Substitutions in a minibinder against a bacterial antitoxin

The starting design was a helical minibinder of 67 residues, modelled against a bacterial antitoxin.

Target sequence: MDVISYSDTRAHLKEVMDRVVADRAPVVVSRQKAESVVMISLSDWNAIEESMHLLSTEANRKRLMAAIGQLEGGNGKASDLIEP

Starting binder sequence: SNAMLSEATKAILKAYLRYLVRQGIITEEQAREVMRAVERRADEEGRRPNFPEAMRYMAKAVLRVLQ

Here is the predicted structure of the unmutated complex.
Amino acid sequence: MDVISYSDTRAHLKEVMDRVVADRAPVVVSRQKAESVVMISLSDWNAIEESMHLLSTEANRKRLMAAIGQLEGGNGKASDLIEP
Amino acid sequence: SNAMLSEATKAILKAYLRYLVRQGIITEEQAREVMRAVERRADEEGRRPNFPEAMRYMAKAVLRVLQ
Repeated sequence: MDVISYSDTRAHLKEVMDRVVADRAPVVVSRQKAESVVMISLSDWNAIEESMHLLSTEANRKRLMAAIGQLEGGNGKASDLIEP
Repeated sequence: SNAMLSEATKAILKAYLRYLVRQGIITEEQAREVMRAVERRADEEGRRPNFPEAMRYMAKAVLRVLQ
């Protein structure tokens, strides 16, 4: 289950954290009459950061190519980053 | 269906995609298409992806809509 009540999370905090880390799977902590929060491992958070860096690079390349044509000289970093 | 993606994973991907829309990198329509593509890829794999796998599906789908 990836949605856990606040009460259950409080009662089993270590177990919940250990599962999030071991399963590489975030959980939602639901609260009555308050906004839910997400618990995610630090390593998975760092993976989000790495993904943002990758996408930023591709977005810049795409905008540059659209504005001024094919100036990258042929082999494009985008193809190097998008392996099948 | 979206049973392959956990609710926590979907929430994080949607938050990330909303950030990309706010930054003008993709449109809201593209964000919805990316989410559908991630769900489709998870269904094709036939098992629930962990978070790094889901992030990879999402990153590839974003790059595809930006081409």

The binder met the target mainly through its first and third helices. On the first, Ala8 and Ile12 lay against target Pro26, and Tyr16 reached the target helix bearing Ser51, Met52 and Leu55. On the third, Phe51 and Pro52 sat by target Arg24, while Ala59, Val62 and Leu63 gathered around target Leu55.

All structures and binding outcomes here were computed, and none came from an experiment. Each trial was made from, and compared with, the best design up to that point, called the reference.

Trial 1. Y16M replaced a tyrosine in the binder's first helix that hydrogen-bonded to target Ser51 and Met52 and touched target Leu55. Predicted binding was greatly improved, and the variant became the reference. Met16 lay against target Ile48 and Met52, while binder Glu7, Ile12 and Leu20 gained contacts with target Val3, Ile48 and Met52, respectively. A flexible, nonpolar chain probably fitted this hydrophobic surface well enough to outweigh the lost hydrogen bonds.

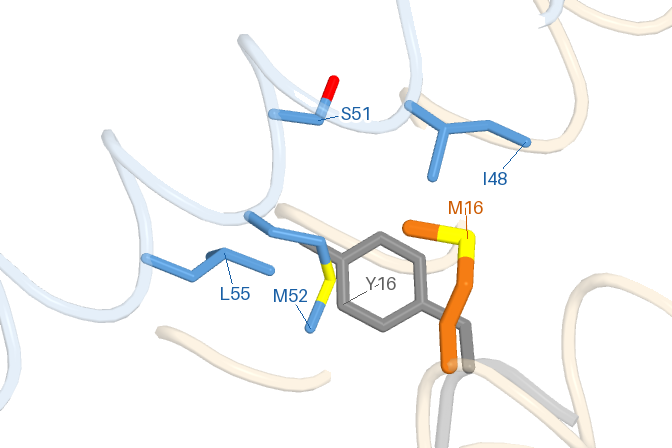
Y16M, with the old side chain in gray, the new one in orange, and target Ile48, Ser51, Met52 and Leu55 in blue. Throughout, dashed lines are the polar contacts of just the one model drawn; the discussion ignores those that don't recur across predictions.

Trial 2. M16I put isoleucine in place of the methionine resting on target Ile48 and Met52. The variant was expected to be a weaker binder. Ile16 kept both partners, but binder Leu20 lost target Met52. A shorter chain that branches beside the backbone may have been less able to adapt to this surface.

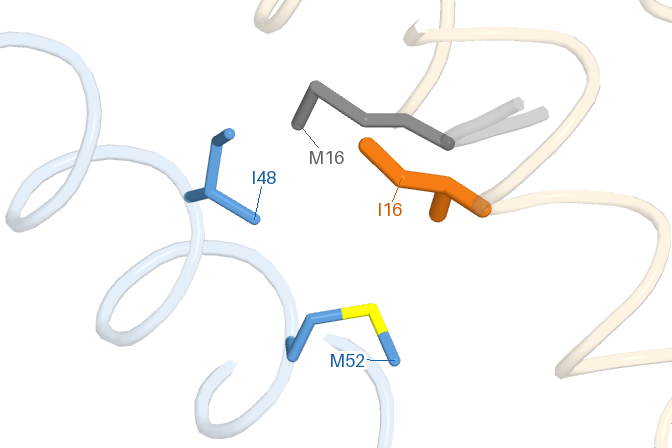
M16I beside target Ile48 and Met52.

Trial 3. L63F enlarged a leucine in the binder's third helix that touched target Leu55 and Glu58. Predicted binding was essentially unchanged, so leucine stayed. Phe63 met target Arg61, Lys62 and Met65 instead, binder Leu20 reached target Leu55, and binder Arg56 reached target Ile68 and Leu81. The ring seemed to trade one workable arrangement for another.

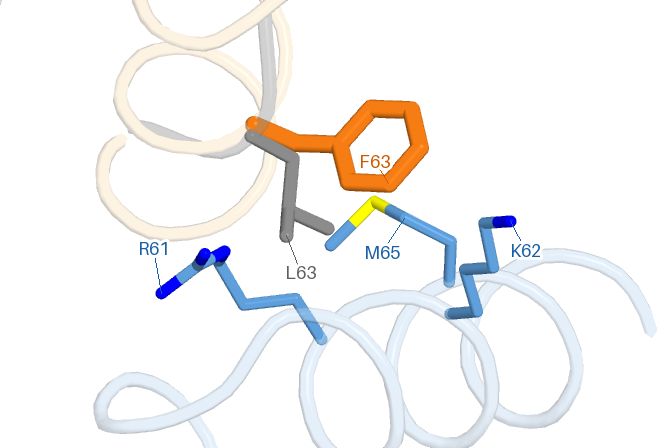
L63F near target Arg61, Lys62 and Met65, with the old binder laid onto the new pose.

Trial 4. R56L removed an arginine in the binder's third helix that had no consistent partner on the target. The substitution was predicted to strengthen binding and was carried forward. Leu56 settled against target Ile68, Leu71 and Ala78, a nonpolar patch that likely suited leucine better than a charged group. Binder Lys60 also gained contact with target Ile68 and a salt bridge to target Glu72, and binder Leu20 reached target Leu55.

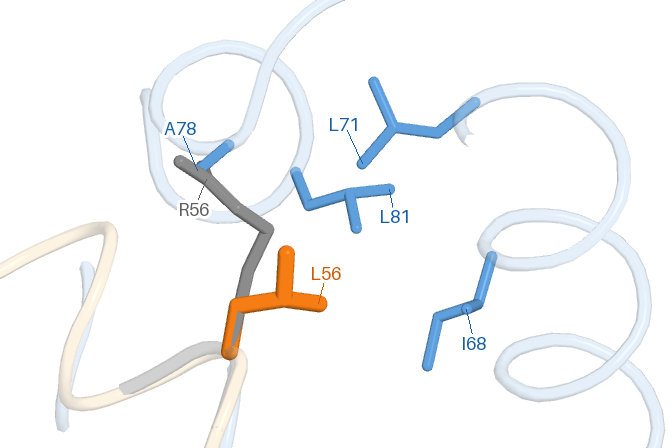
R56L near target Ile68, Leu71, Ala78 and Leu81, with the old binder superimposed on the new pose.

Trial 5. E7W/P52D changed binder Glu7, which had a backbone hydrogen bond with target Asp2, and binder Pro52, which touched target Arg24, Ser79 and Ile82. Predicted binding was sharply reduced. The variant could not be placed reliably on the target, so its contacts were unknown. The bulky tryptophan, the exchange of a rigid proline for a charged residue, or both could have been responsible.

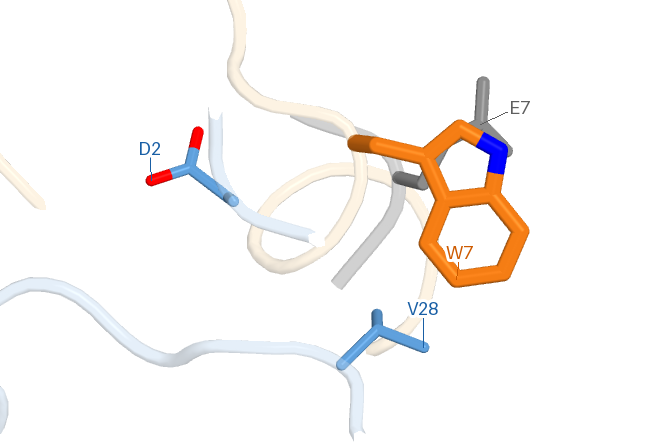
E7W with target Asp2 and Val28.

Trial 6. F51S removed the ring of binder Phe51, which lay among target Pro26, Ile40, Asp44 and Ile48 while its backbone hydrogen-bonded to that of target Arg24. This design was expected to be a much weaker binder, and no dependable bound arrangement emerged. Serine was probably too small and polar to cover this largely hydrophobic site.

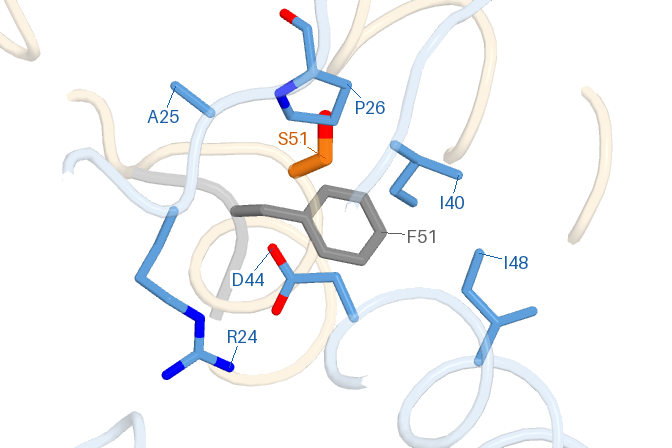
F51S laid onto the earlier design's pose, with target Arg24, Ala25, Pro26, Ile40, Asp44 and Ile48.

Trial 7. I25M altered a binder loop residue that touched target Ser56. It was predicted to weaken binding. Met25 contacted target Leu55 instead, and binder Leu20 lost its own contact with that residue. The longer chain may have displaced a useful neighbor without adding anything in return.

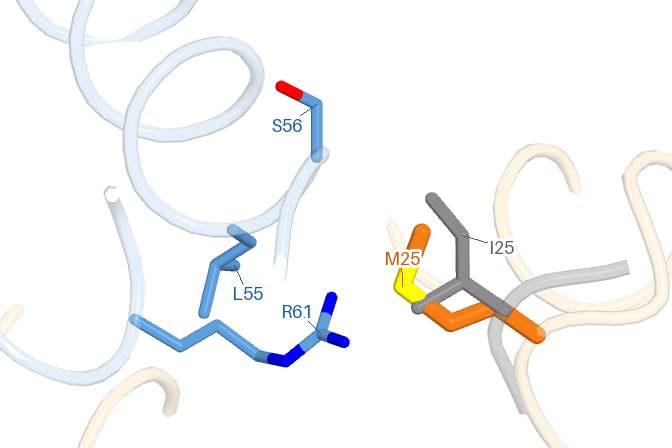
I25M alongside target Leu55, Ser56 and Arg61.

Trial 8. F51L put leucine where the binder's ring met target Pro26, Ile40, Asp44 and Ile48. Predicted binding stayed about the same, and the reference kept phenylalanine. Leu51 preserved the backbone hydrogen bond with target Arg24 and all those contacts except Ile48, while binder Ile12 lost target Val38. Set beside the serine variant, this suggested that the site needed hydrophobic bulk, which did not have to be aromatic.

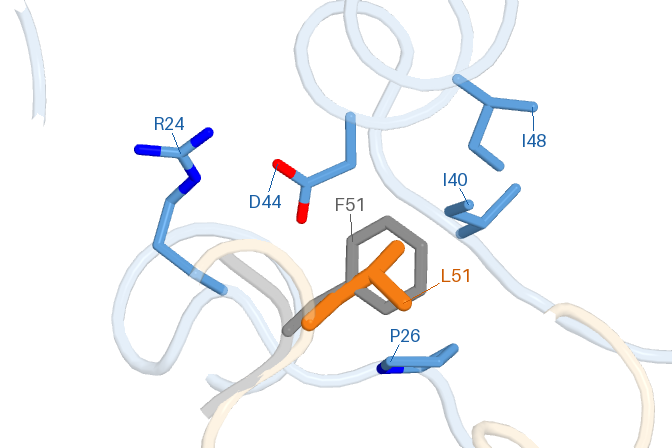
F51L among target Arg24, Pro26, Ile40, Asp44 and Ile48.

Trial 9. M16V shortened the binder side chain that lay on target Ile48 and Met52. Predicted binding was reduced. Val16 only grazed those residues, and binder Ile12, Leu20 and Met55 lost target Val38, Met52 and Ala47, respectively. Like isoleucine, valine apparently lacked the reach and flexibility of methionine.

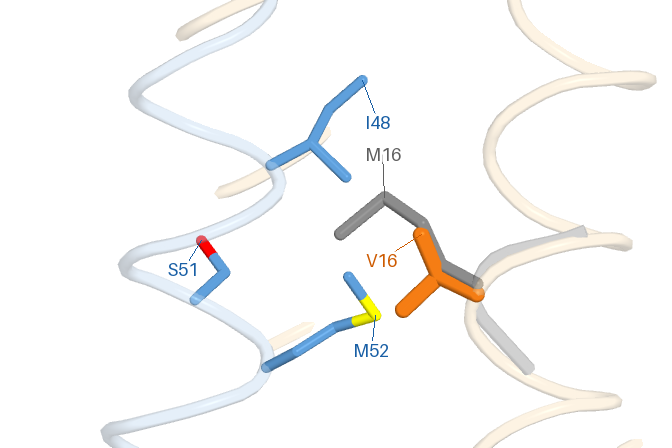
M16V facing target Ile48, Ser51 and Met52.

Trial 10. V62L added one carbon to a binder valine that rested on target Leu55. The substitution was predicted to weaken binding greatly. Leu62 kept that partner and binder Pro52 gained target Ala78, but binder Ile25 lost target Ser56, and binder Met55 lost target Ala47 and Ile48. These scattered changes suggested a tight space in which extra bulk shifted the surrounding interface.

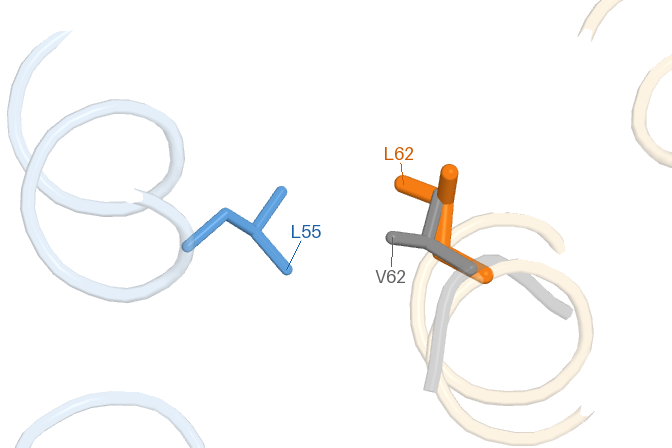
V62L next to target Leu55.

Trial 11. F51D placed an acidic side chain where binder Phe51 contacted target Pro26, Ile40, Asp44 and Ile48. Predicted binding was severely reduced, and the binder's position became uncertain. Aspartate, like serine, removed hydrophobic bulk. Its charge was probably also costly to bury, particularly near target Asp44.

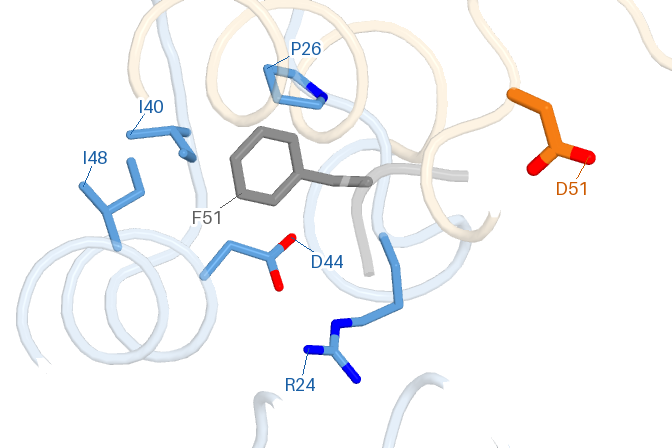
F51D superimposed on the earlier design's pose, with target Arg24, Pro26, Ile40, Asp44 and Ile48.

Trial 12. M58F replaced a binder methionine that only brushed target Leu55. There was no appreciable change in predicted binding, and the reference stood. Phe58 made fuller contact with target Leu55, but binder Met55 lost target Ala47 and Ile48. The gain and the losses may have cancelled.

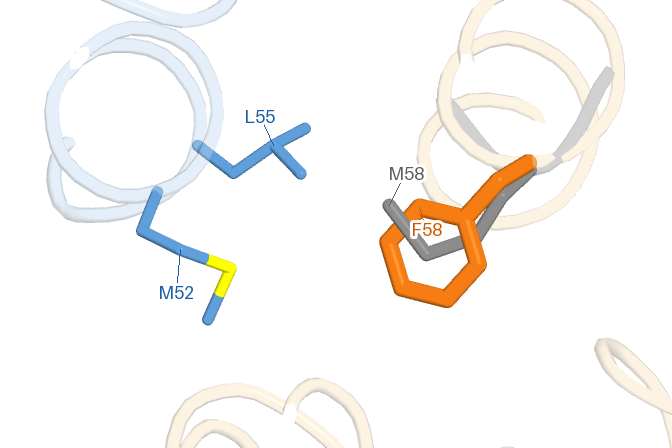
M58F with target Met52 and Leu55.

Trial 13. L66P changed a leucine near the end of the binder's third helix that leaned on target Arg61. The result was expected to be a weaker binder. Pro66 made no lasting contact with the target. Proline cannot donate a backbone hydrogen bond, so it may also have frayed the end of the helix.

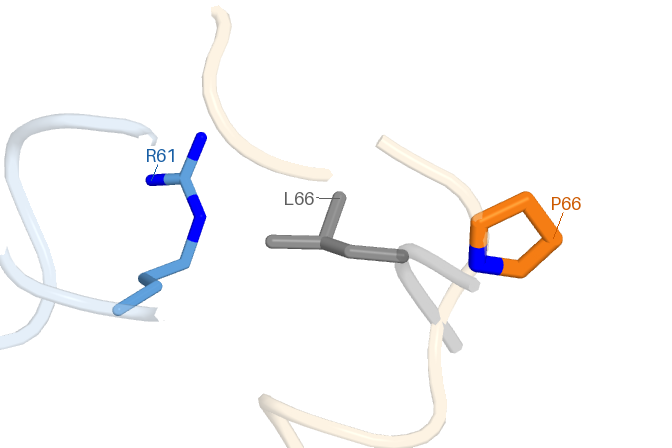
L66P and target Arg61.

Trial 14. M55L exchanged the binder methionine that touched target Ala47, Ile48 and Ile82 for leucine. Predicted binding was improved, making this the new reference. Binder Leu55 kept target Ala47 and Ile82 but no longer reached Ile48, so the contacts did not explain the gain. One possibility was that leucine, with fewer rotatable bonds, gave up less freedom on binding.

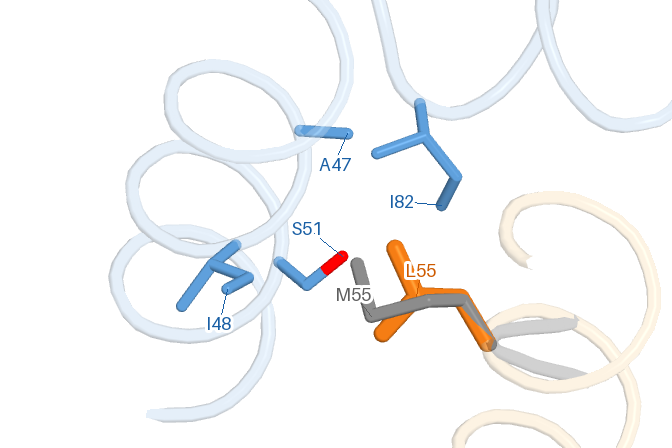
M55L with target Ala47, Ile48, Ser51 and Ile82.

Trial 15. A59L enlarged a binder alanine that scarcely reached target Leu55 and Leu64. The variant was expected to bind about as well as the reference and did not replace it. Leu59 contacted target Ser51, Leu55 and Leu64, but binder Ile25 lost target Ser56 and binder Leu63 lost target Leu55. The added bulk seemed mostly to redistribute the packing.

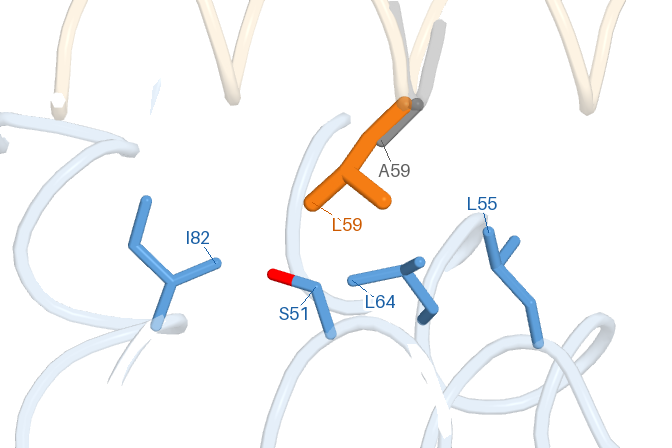
A59L with target Ser51, Leu55, Leu64 and Ile82.

Trial 16. L66A trimmed the binder leucine lying against target Arg61. Predicted binding was effectively unchanged, and leucine was retained. Ala66 still touched target Arg61, while binder Pro52 gained target Glu83 and binder Leu56 gained target Ser79. A large side chain appeared unnecessary here, which pointed to the backbone as the source of the earlier proline penalty.

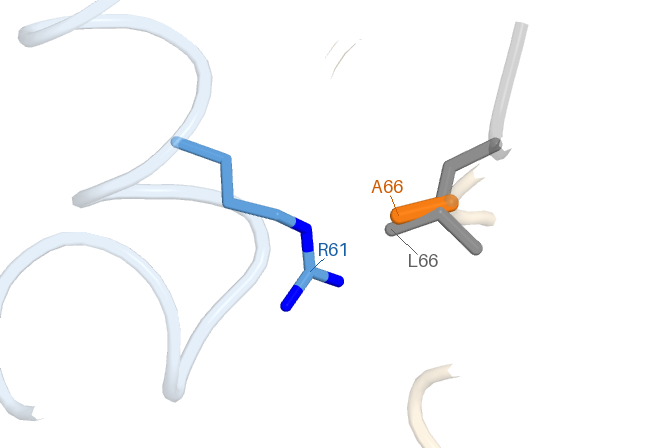
L66A beside target Arg61.

Trial 17. E7K/L66D reversed the charge of binder Glu7, which had a backbone hydrogen bond with target Asp2 and touched target Val3, and replaced binder Leu66 beside target Arg61. The pair left predicted binding about where it was and was not kept. Lys7 touched target Val3 and Val28 without that hydrogen bond, and Asp66 formed a salt bridge with target Arg61. Binder Ile25 and Leu56 gained target Arg61 and Ile82, respectively. Either both positions tolerated the changes or their effects offset each other.

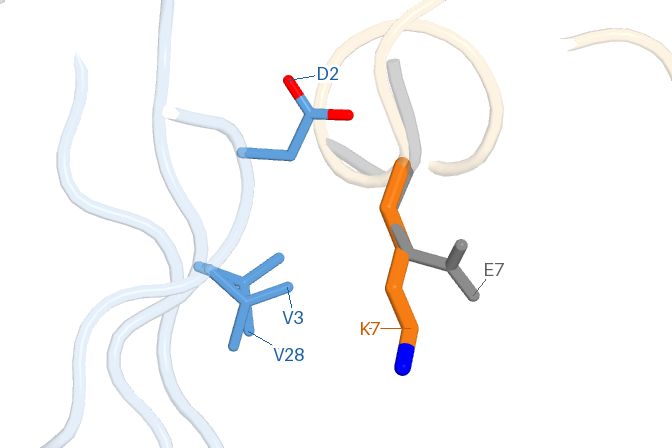
E7K near target Asp2, Val3 and Val28.

Trial 18. I12L/L63P altered binder Ile12, which touched target Pro26 and Ile48, and binder Leu63, which touched target Leu55, Arg61, Leu64 and Met65. Together they were predicted to weaken binding. Leu12 kept target Pro26 and exchanged Ile48 for Val38, whereas Pro63 had no stable partner. Lost packing and a proline within the helix seemed the likelier cause, although neither substitution was tested alone.

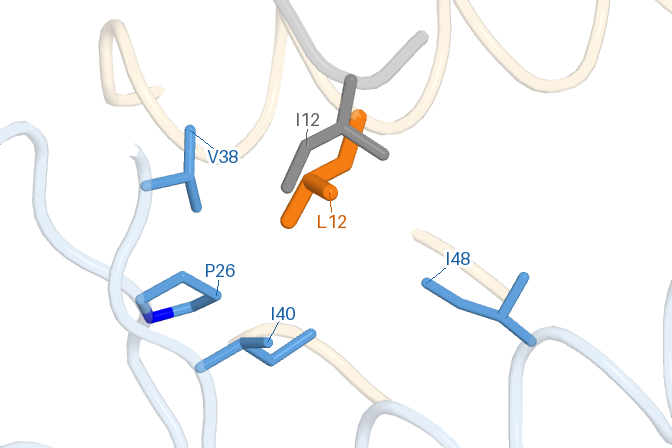
I12L with target Pro26, Val38, Ile40 and Ile48.

Trial 19. M58F/A59L changed adjacent binder residues, Met58, which skimmed target Leu55, and Ala59, which lightly touched target Leu55 and Leu64. The variant was expected to be a stronger binder and became the reference. Leu59 lay against target Ser51, Leu55 and Leu64, while Phe58 only grazed target Leu55. Binder Lys60 gained packing against target Glu72, and binder Ile25 and Leu63 lost target Ser56 and Leu55, respectively. Neither substitution had helped alone, though M58F had been tried before M55L was in place. The contacts resembled those of A59L alone and did not clearly explain the gain. The ring may have braced the helix around Leu59.

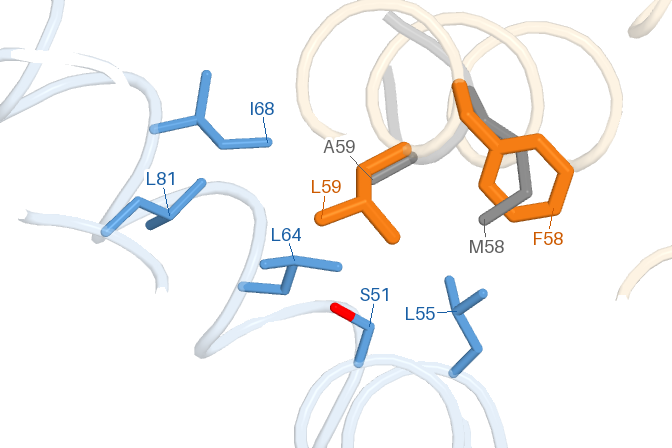
M58F/A59L with target Ser51, Leu55, Leu64, Ile68 and Leu81.

The best design overall came from trial 19 and carried Y16M/M55L/R56L/M58F/A59L. It was expected to be a much stronger binder than the starting design, and its interface was modelled with confidence.

Final binder sequence: SNAMLSEATKAILKAMLRYLVRQGIITEEQAREVMRAVERRADEEGRRPNFPEALLYFLKAVLRVLQ

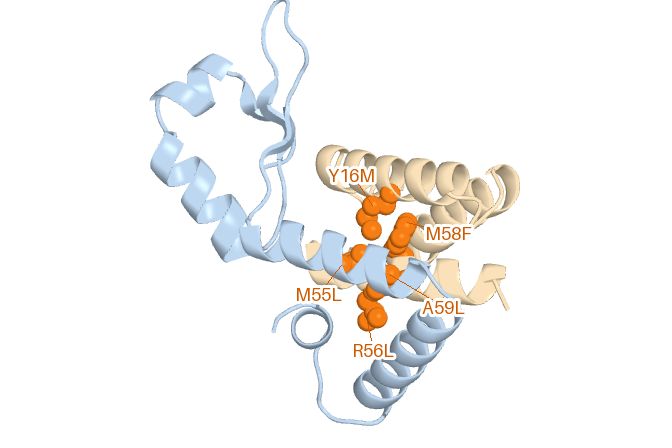
The whole final complex, with the target in pale blue, the binder in pale orange, and side chains that differ from the start as orange spheres.

For this target, the predictions favored a broad hydrophobic face spread across two binder helices. On the first helix, position 16 did best with flexible methionine against target Ile48 and Met52, flanked by binder Ile12 and Leu20. On the third, position 51 needed a large nonpolar side chain, phenylalanine or leucine, near target Pro26, and both kept a backbone hydrogen bond to target Arg24. Leucine was favored at binder position 55, against target Ala47, and at position 56, against target Ile68, Leu71 and Ala78, with binder Lys60 forming a nearby salt bridge to target Glu72. Around target Leu55, the preferred combination was the binder's Phe58 and Leu59 as a pair, with a compact valine at position 62.

The predictions argued against tyrosine or the shorter, branched isoleucine and valine at binder position 16, small polar or acidic residues at 51, methionine at 25, leucine at 62 and proline at 66. E7W/P52D and I12L/L63P were disfavored as pairs. Additional contacts alone were a poor guide, since several larger side chains gained them without any improvement in predicted binding, often while other binder residues lost theirs.